Scientist: The target is the phage gp6-like head-tail connector protein: MMKEEVILELLKLQLGISTSIRDKILKSKIKSSISELKNVQGLKLNPERSDHVDFVVDYAAYRYKSGDVENMPRHLQWRLHNLIMGGAQ

The starting nanobody, numbered sequentially along its chain, is: EVQLQASGGGLVQAGGSLRLSCAASGRTSSIYDMAWFRQAPGKEREFVTAIDLDRGSTSYTDSVKGRFTISRDNAKNTVYLEMNSLKPEDTAVYYCATTSRDSVFSLSNEKSFAYWGQGTQVTVSS

Here is the predicted structure of the unmutated complex.
Amino acid sequence: MMKEEVILELLKLQLGISTSIRDKILKSKIKSSISELKNVQGLKLNPERSDHVDFVVDYAAYRYKSGDVENMPRHLQWRLHNLIMGGAQ
Amino acid sequence: EVQLQASGGGLVQAGGSLRLSCAASGRTSSIYDMAWFRQAPGKEREFVTAIDLDRGSTSYTDSVKGRFTISRDNAKNTVYLEMNSLKPEDTAVYYCATTSRDSVFSLSNEKSFAYWGQGTQVTVSS
Repeated sequence: MMKEEVILELLKLQLGISTSIRDKILKSKIKSSISELKNVQGLKLNPERSDHVDFVVDYAAYRYKSGDVENMPRHLQWRLHNLIMGGAQ
Repeated sequence: EVQLQASGGGLVQAGGSLRLSCAASGRTSSIYDMAWFRQAPGKEREFVTAIDLDRGSTSYTDSVKGRFTISRDNAKNTVYLEMNSLKPEDTAVYYCATTSRDSVFSLSNEKSFAYWGQGTQVTVSS
């Protein structure tokens, strides 16, 4: 199970957000990103793998900045592909 | 609009080799990544290999690593799949595909690919 409060803290640091005013929307982006990666993209998320946690943070940050209608940019597509192909460690 | 033509399939004995080609035509300046997928009888289409056409980076599914090699010829807008040490399990229709610019899926997922060749049959007899 991904540690959503840790991810929220990392996401806020990456976005430069120090206030809690946006926490509800940020948590929503984290939950939807985890759900998509698990249920649509087929990544078996492992909370103990830092590359998985980092990708969830980066993907949620991308979706927050891009709004609702963005596709995945090529560098994230390749990074996700490599996580899927690399499997568990 | 991009059109892809896959060729080079055939019948080969186990341990043999084949070279597949995928020639692209039309608006080829829009192509950034190309992949090979395959579909065995009664199975879902599966990812085999992909190449980043700009950087030359490649990825392979585990079952073909060390046996298959993807490459490109930029002058001909063609990618190749060299298949060595072929096994009966490699029997399938092989499809080449290129990504849509704005897919929401990873390159492992066929939904990332907007343009598909018609496929070429590879049959490996035991």

Colleague: Every structure and every effect on binding here is a computational prediction, not a measurement.

Scientist: Rate D to E at position 52, in the binder's CDR2.

Colleague: Most likely neutral for predicted binding. Like the aspartate, E52 forms a salt bridge with the target's R74 and rests against its W78. The charge seems to matter more than the extra carbon. The starting design remains the incumbent.

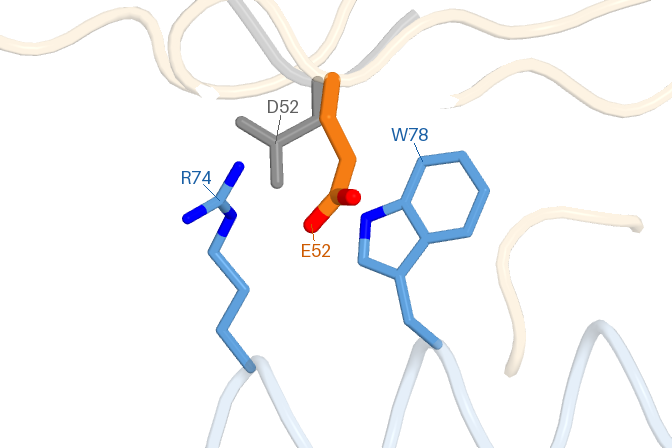
D to E at position 52 beside target R74 and W78, with the old side chain gray, the new one orange and target residues blue. Only one of the repeated predictions is pictured each time, with dashes for its possible hydrogen bonds; the text goes by what most predictions agree on, which may be fewer bonds.

Scientist: How does a variant with L to R at position 107 and S to T at position 108 compare with the incumbent?

Colleague: Its predicted affinity falls short. In CDR3, L107 lies against the target's W78 and H81, and S108 hydrogen bonds to H81. The variant cannot be placed reliably. A charge may suit the leucine's spot poorly, but the edits can't be separated, and both are dropped.

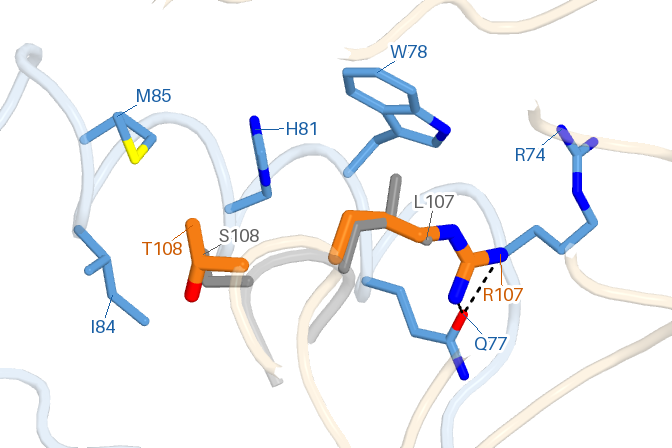
L to R at position 107 and S to T at position 108, near target Q77, W78 and H81.

Scientist: What's the effect of D to G at position 33 with D to R at position 52?

Colleague: Negative, and strongly so in the prediction. D33, in CDR1, and D52 both form salt bridges with the target's R74 and touch its W78. The variant has no dependable binding geometry, plausibly because one acid vanishes and the other becomes a charge that repels R74. The incumbent stays.

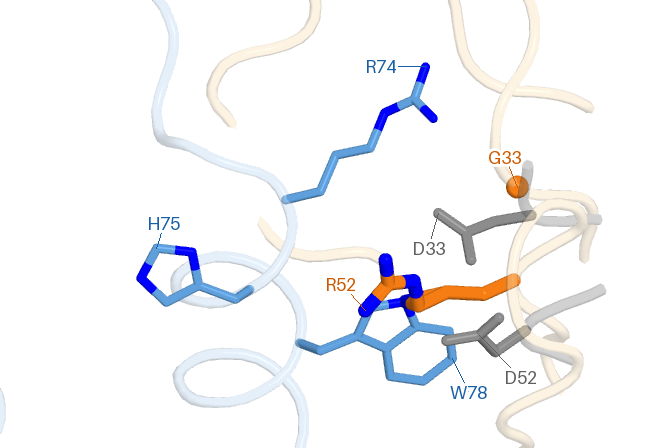
D to G at position 33 and D to R at position 52, near target R74, H75 and W78.

Scientist: Does S to R at position 103 weaken or strengthen the binder's grip?

Colleague: It is predicted to strengthen it greatly. S103, in CDR3, offers only a backbone hydrogen bond to the target's M72. Arginine keeps that, lies along M72, R74 and Q77, and adds hydrogen bonds to Q77 and N71. The binder's R101, L107 and S112 gain contacts too, though S108 loses one of its bonds to target H81. The added reach apparently outweighs having a positive charge near R74. This becomes the incumbent.

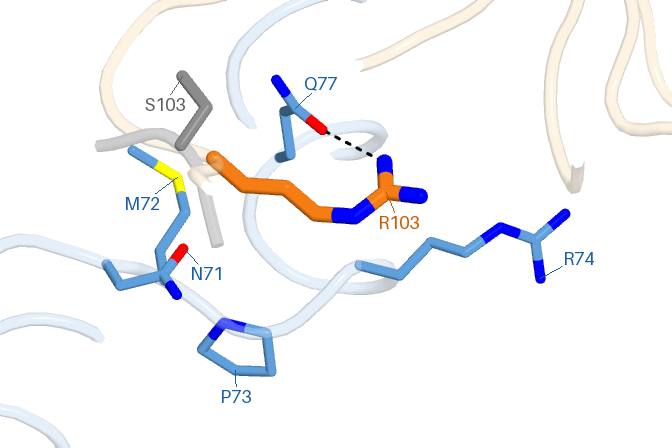
S to R at position 103, with target N71, M72, R74 and Q77.

Scientist: Is a variant with R to P at position 103 and S to R at position 108 worse than the incumbent?

Colleague: Yes, it is predicted to bind far worse, and its placement is uncertain. Proline lacks both arginine's reach and a backbone NH, which could disrupt the pairing with target M72. Arginine at 108 might crowd target H81. Either could be responsible, and neither is kept.

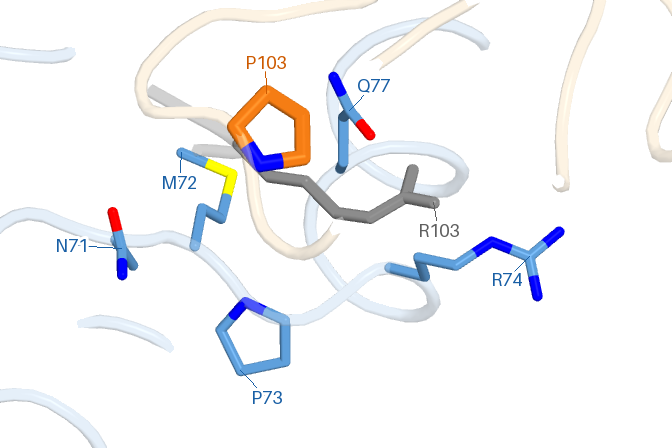
R to P at position 103, with target N71, M72, R74 and Q77.

Scientist: Rate Y to D at position 32 together with R to F at position 103.

Colleague: Most likely very harmful to modelled binding. In CDR1, D32 keeps the tyrosine's backbone hydrogen bond and contact with target R74. F103, however, only grazes the target's N71, M72 and Q77, losing arginine's hydrogen bonds, and the binder's R101 lets go of N71. That points toward position 103 without isolating it. The incumbent stands.

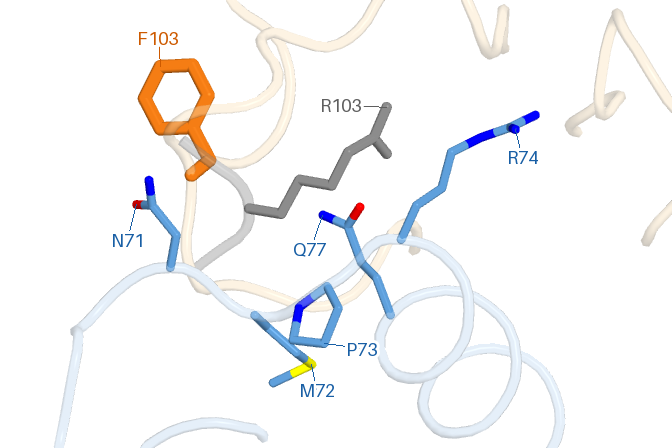
R to F at position 103, with target N71, M72, R74 and Q77.

Scientist: How does L to F at position 107 compare with the incumbent?

Colleague: Its predicted affinity falls far short, so leucine stays. L107 nestles among the target's Q77, W78 and H81, whereas the phenylalanine variant finds no convincing fit. Both side chains are hydrophobic, so I suspect the rigid ring is the wrong size or shape.

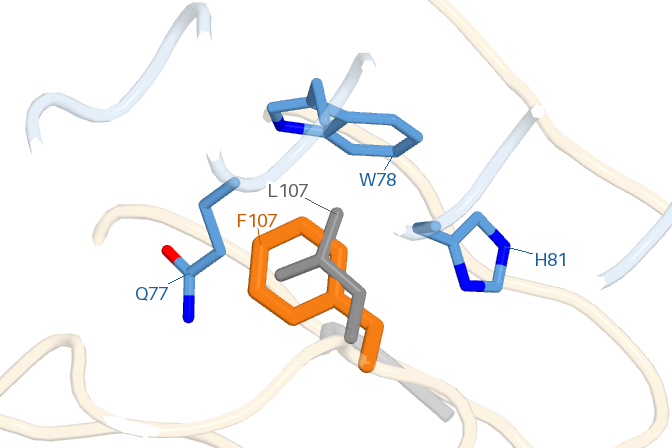
L to F at position 107, with target Q77, W78 and H81.

Scientist: What's the effect of D to V at position 52?

Colleague: Strongly negative for predicted binding, with no reliable placement. Valine could offer a nonpolar surface to target W78, but it cannot form a salt bridge with R74. Since glutamate is tolerated here, the negative charge is probably what counts. D52 stays.

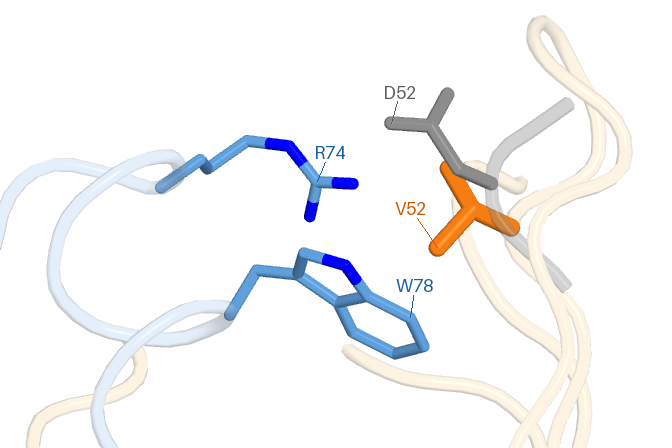
D to V at position 52, with target R74 and W78.

Scientist: Does D to E at position 54, with D to H at position 102, weaken or strengthen the grip?

Colleague: Neither, the predicted grip is essentially unchanged. E54, in CDR2, preserves the salt bridge to target R74, and CDR3 residue 102 only brushes target N71 either way. The binder's D33 loses some contact with target W78, at no evident cost. The incumbent is retained.

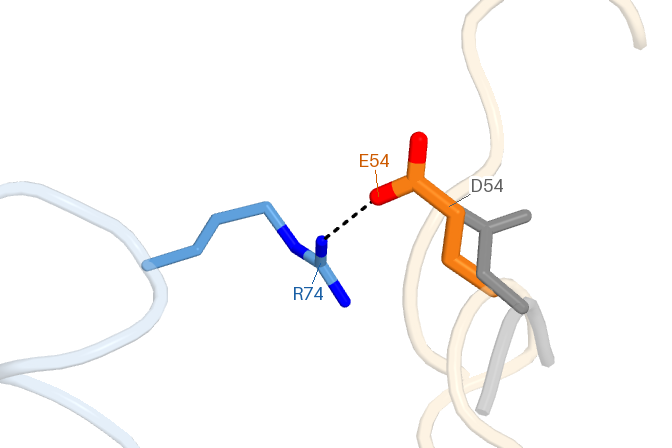
D to E at position 54, with target R74.

Scientist: Is the variant with Y to N at position 32 worse than the incumbent?

Colleague: No, it is predicted to bind better, and it takes over as incumbent. Asparagine keeps the same backbone hydrogen bond and contact with target R74, so the aromatic ring seems dispensable. Elsewhere, the binder's R101 loses its bond to target N71, and S106 its contact with target L80. The contacts don't explain the gain.

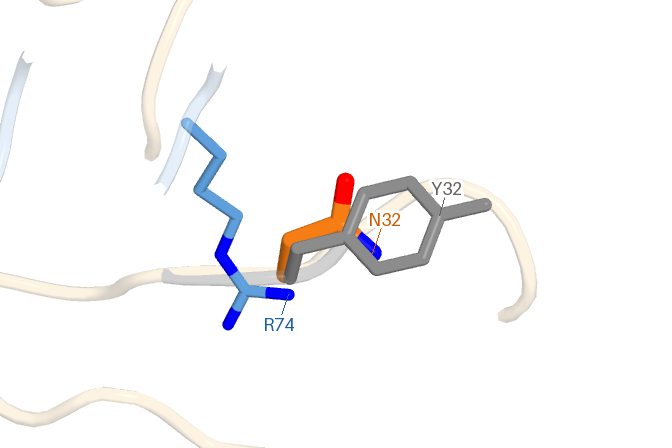
Y to N at position 32, with target R74.

Scientist: Rate S to G at position 108.

Colleague: Very harmful to predicted binding, most likely. The backbone hydrogen bond to target H81 survives, but the neighbors shift. The binder's S106 trades its bond to H81 for contact with target L80, and R103 loses its side-chain contact with target M72. Glycine's flexibility may loosen CDR3. Serine stays.

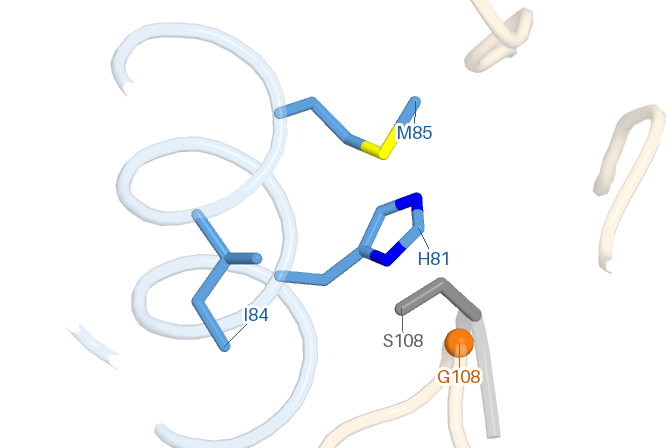
S to G at position 108, with target H81, I84 and M85.

Scientist: How does D to G at position 33, on its own, compare with the incumbent?

Colleague: It falls far below it in predicted affinity, with no trustworthy binding geometry. D33 forms a salt bridge with target R74, and both hydrogen bonds to and leans on target W78. Glycine has no side chain for any of that, and the remaining acids apparently can't compensate. D33 is kept.

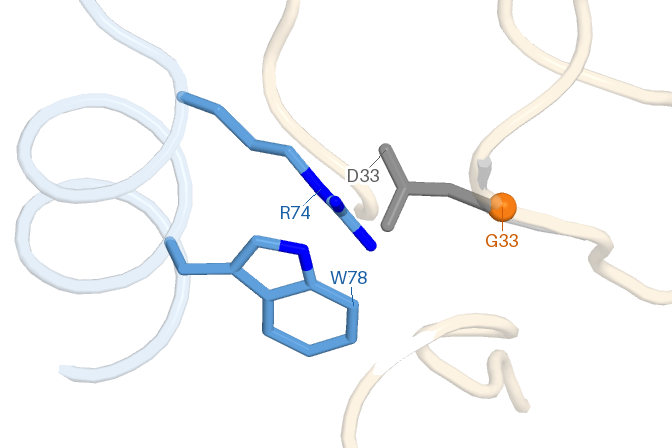
D to G at position 33, laid onto the earlier design's pose, with target R74 and W78.

Scientist: What's the effect of D to N at position 54 plus S to L at position 59?

Colleague: Sharply negative, by prediction, and the variant's position on the target is unresolved. Asparagine removes the charge that pairs with target R74, while leucine removes the CDR2 hydroxyl that bonds to target H81. I can't apportion the loss between them. Both are discarded.

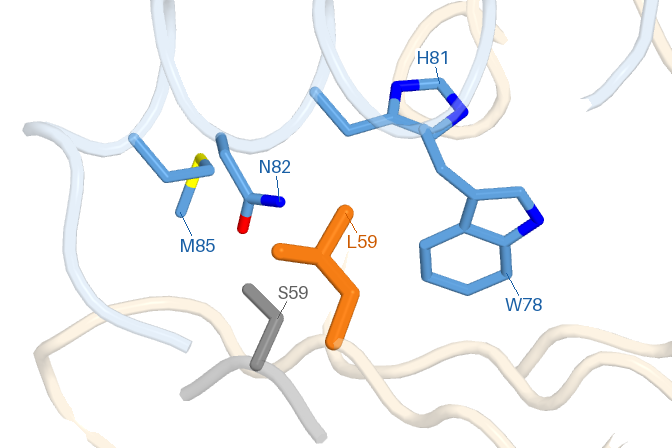
S to L at position 59, with target W78, H81, N82 and M85.

Scientist: Does L to Q at position 107 weaken or strengthen the grip?

Colleague: It is expected to weaken it greatly. Leucine's fit against the target's Q77, W78 and H81 gives way to no clear arrangement. Glutamine is similar in size but polar, which suggests that this spot needs a hydrophobic surface as well as the right shape. The incumbent holds.

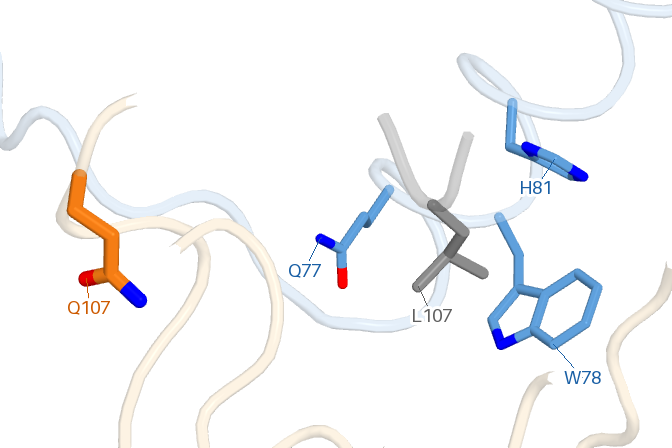
L to Q at position 107, laid onto the earlier design's pose, with target Q77, W78 and H81.

Scientist: Is the variant with L to N at position 107 worse than the incumbent?

Colleague: Yes, far worse in predicted binding, and it too can't be placed with confidence. Asparagine branches much as leucine does, but its amide would probably give up water without good compensation against the rings of target W78 and H81. Leucine remains.

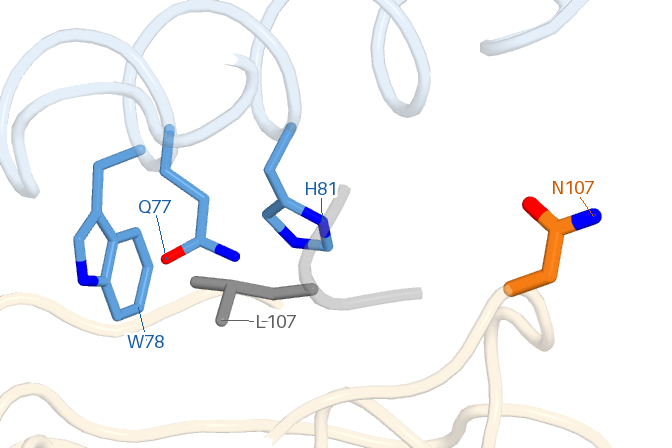
L to N at position 107, laid onto the earlier design's pose, with target Q77, W78 and H81.

Scientist: Rate R to G at position 103.

Colleague: Most likely very damaging to predicted binding. Glycine keeps the backbone pairing with target M72 but loses arginine's side-chain contacts, including the hydrogen bond to target Q77. The binder's L107 also loses touch with Q77, and S106 swaps its bond to target H81 for contact with L80. The backbone alone seems insufficient, so R103 stays.

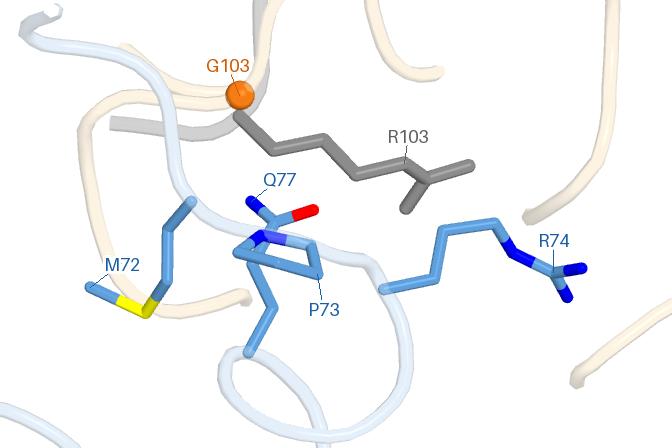
R to G at position 103, with target M72, R74 and Q77.

Scientist: How does R to P at position 101, with V to Y at position 104, compare with the incumbent?

Colleague: It outperforms it in predicted affinity and becomes the new incumbent. Both edits are in CDR3, where residue 101 has no persistent target contact before or after. V104 makes only a backbone hydrogen bond to target Q41. Tyrosine keeps that, spreads across the target's E36, V40, Q41, E70 and N71, and hydrogen bonds to E36. The binder's R103, F105 and S106 each give up a contact, while S106 settles against target H81. The tyrosine's broad footprint is the likelier cause, but proline might help by stiffening the loop.

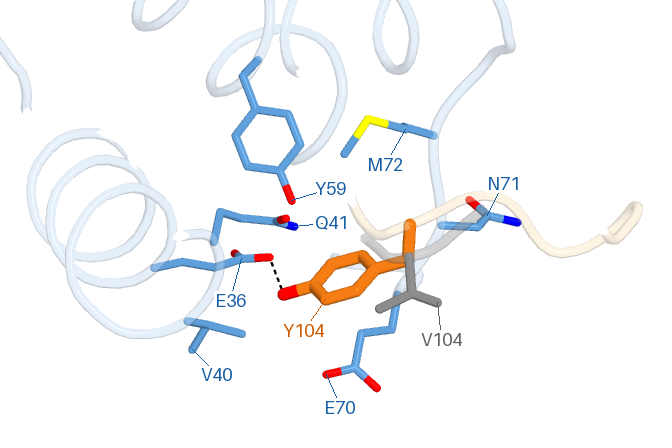
V to Y at position 104, with target E36, V40, Q41, E70 and N71.

Scientist: What's the effect of R to Y at position 103?

Colleague: Heavily negative in the prediction. Tyrosine still touches and hydrogen bonds to target Q77, but loses the backbone pairing with M72 and the contact with R74. The binder's Y104, S106 and L107 lose contacts as well. A stiff ring seems unable to serve Q77 while leaving the backbone in place, as flexible arginine does. The incumbent is unchanged.

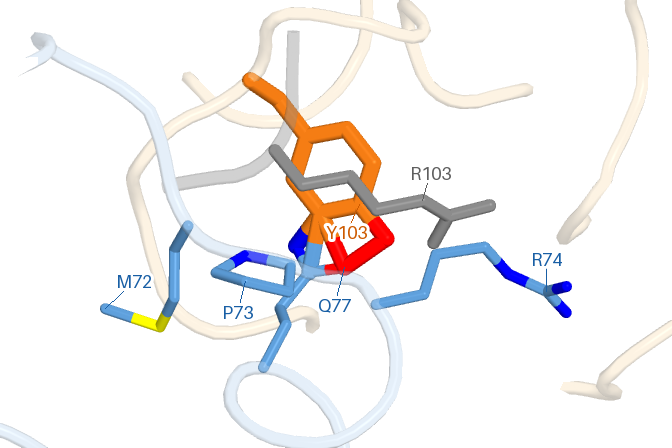
R to Y at position 103, with target M72, R74 and Q77.

Scientist: With Y104 and P101 in place, does L to N at position 107 weaken or strengthen the grip?

Colleague: It weakens the predicted grip greatly, again leaving no credible placement. Here L107 sits against the target's Q77, W78 and H81 and makes a backbone hydrogen bond to H81. The extra contacts at 104 apparently can't make up for a polar residue in this spot. The edit is dropped.

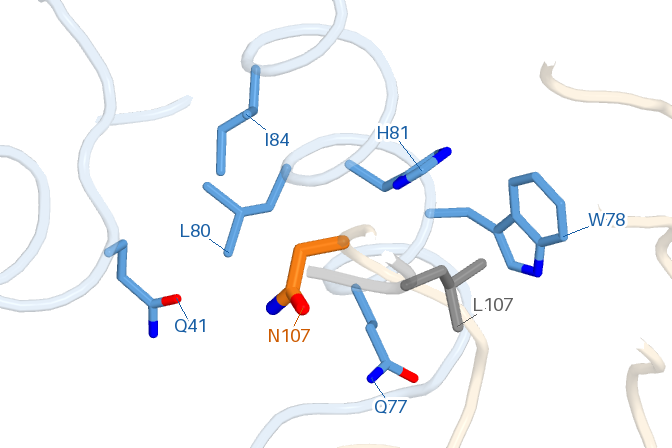
L to N at position 107, laid onto the earlier design's pose, with target Q77, W78 and H81 among the residues drawn.

Scientist: Which design is best overall?

Colleague: The one carrying Y to N at position 32, R to P at position 101, S to R at position 103 and V to Y at position 104. It is predicted to bind far better than the start, with a confidently modelled interface. Its sequence is: EVQLQASGGGLVQAGGSLRLSCAASGRTSSINDMAWFRQAPGKEREFVTAIDLDRGSTSYTDSVKGRFTISRDNAKNTVYLEMNSLKPEDTAVYYCATTSPDRYFSLSNEKSFAYWGQGTQVTVSS

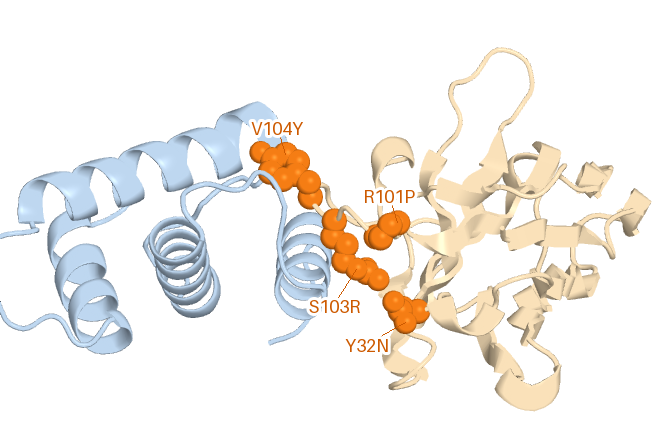
The final complex, with the target pale blue, the binder pale orange and the side chains that differ from the start as orange spheres.

Scientist: What does this target want from a binder?

Colleague: The predictions favor acids around the target's R74, at binder positions 33, 52 and 54, with glutamate tolerated at 52 or 54. They favor leucine at 107 against the target's helical Q77, W78 and H81, with serines retained at 59 and 108 near H81. At 103 they favor arginine, which reaches target Q77 while its backbone pairs with M72. Asparagine is preferred to tyrosine at 32, for unclear reasons. Tyrosine at 104 covers the patch around target E36, though its support comes only alongside proline at 101, just as the cases for 54 and 59 rest on paired edits.

The predictions argue against removing the acids at 33 or 52, putting polar residues or phenylalanine at 107, using glycine at 103 or 108, and replacing R103 with an aromatic ring.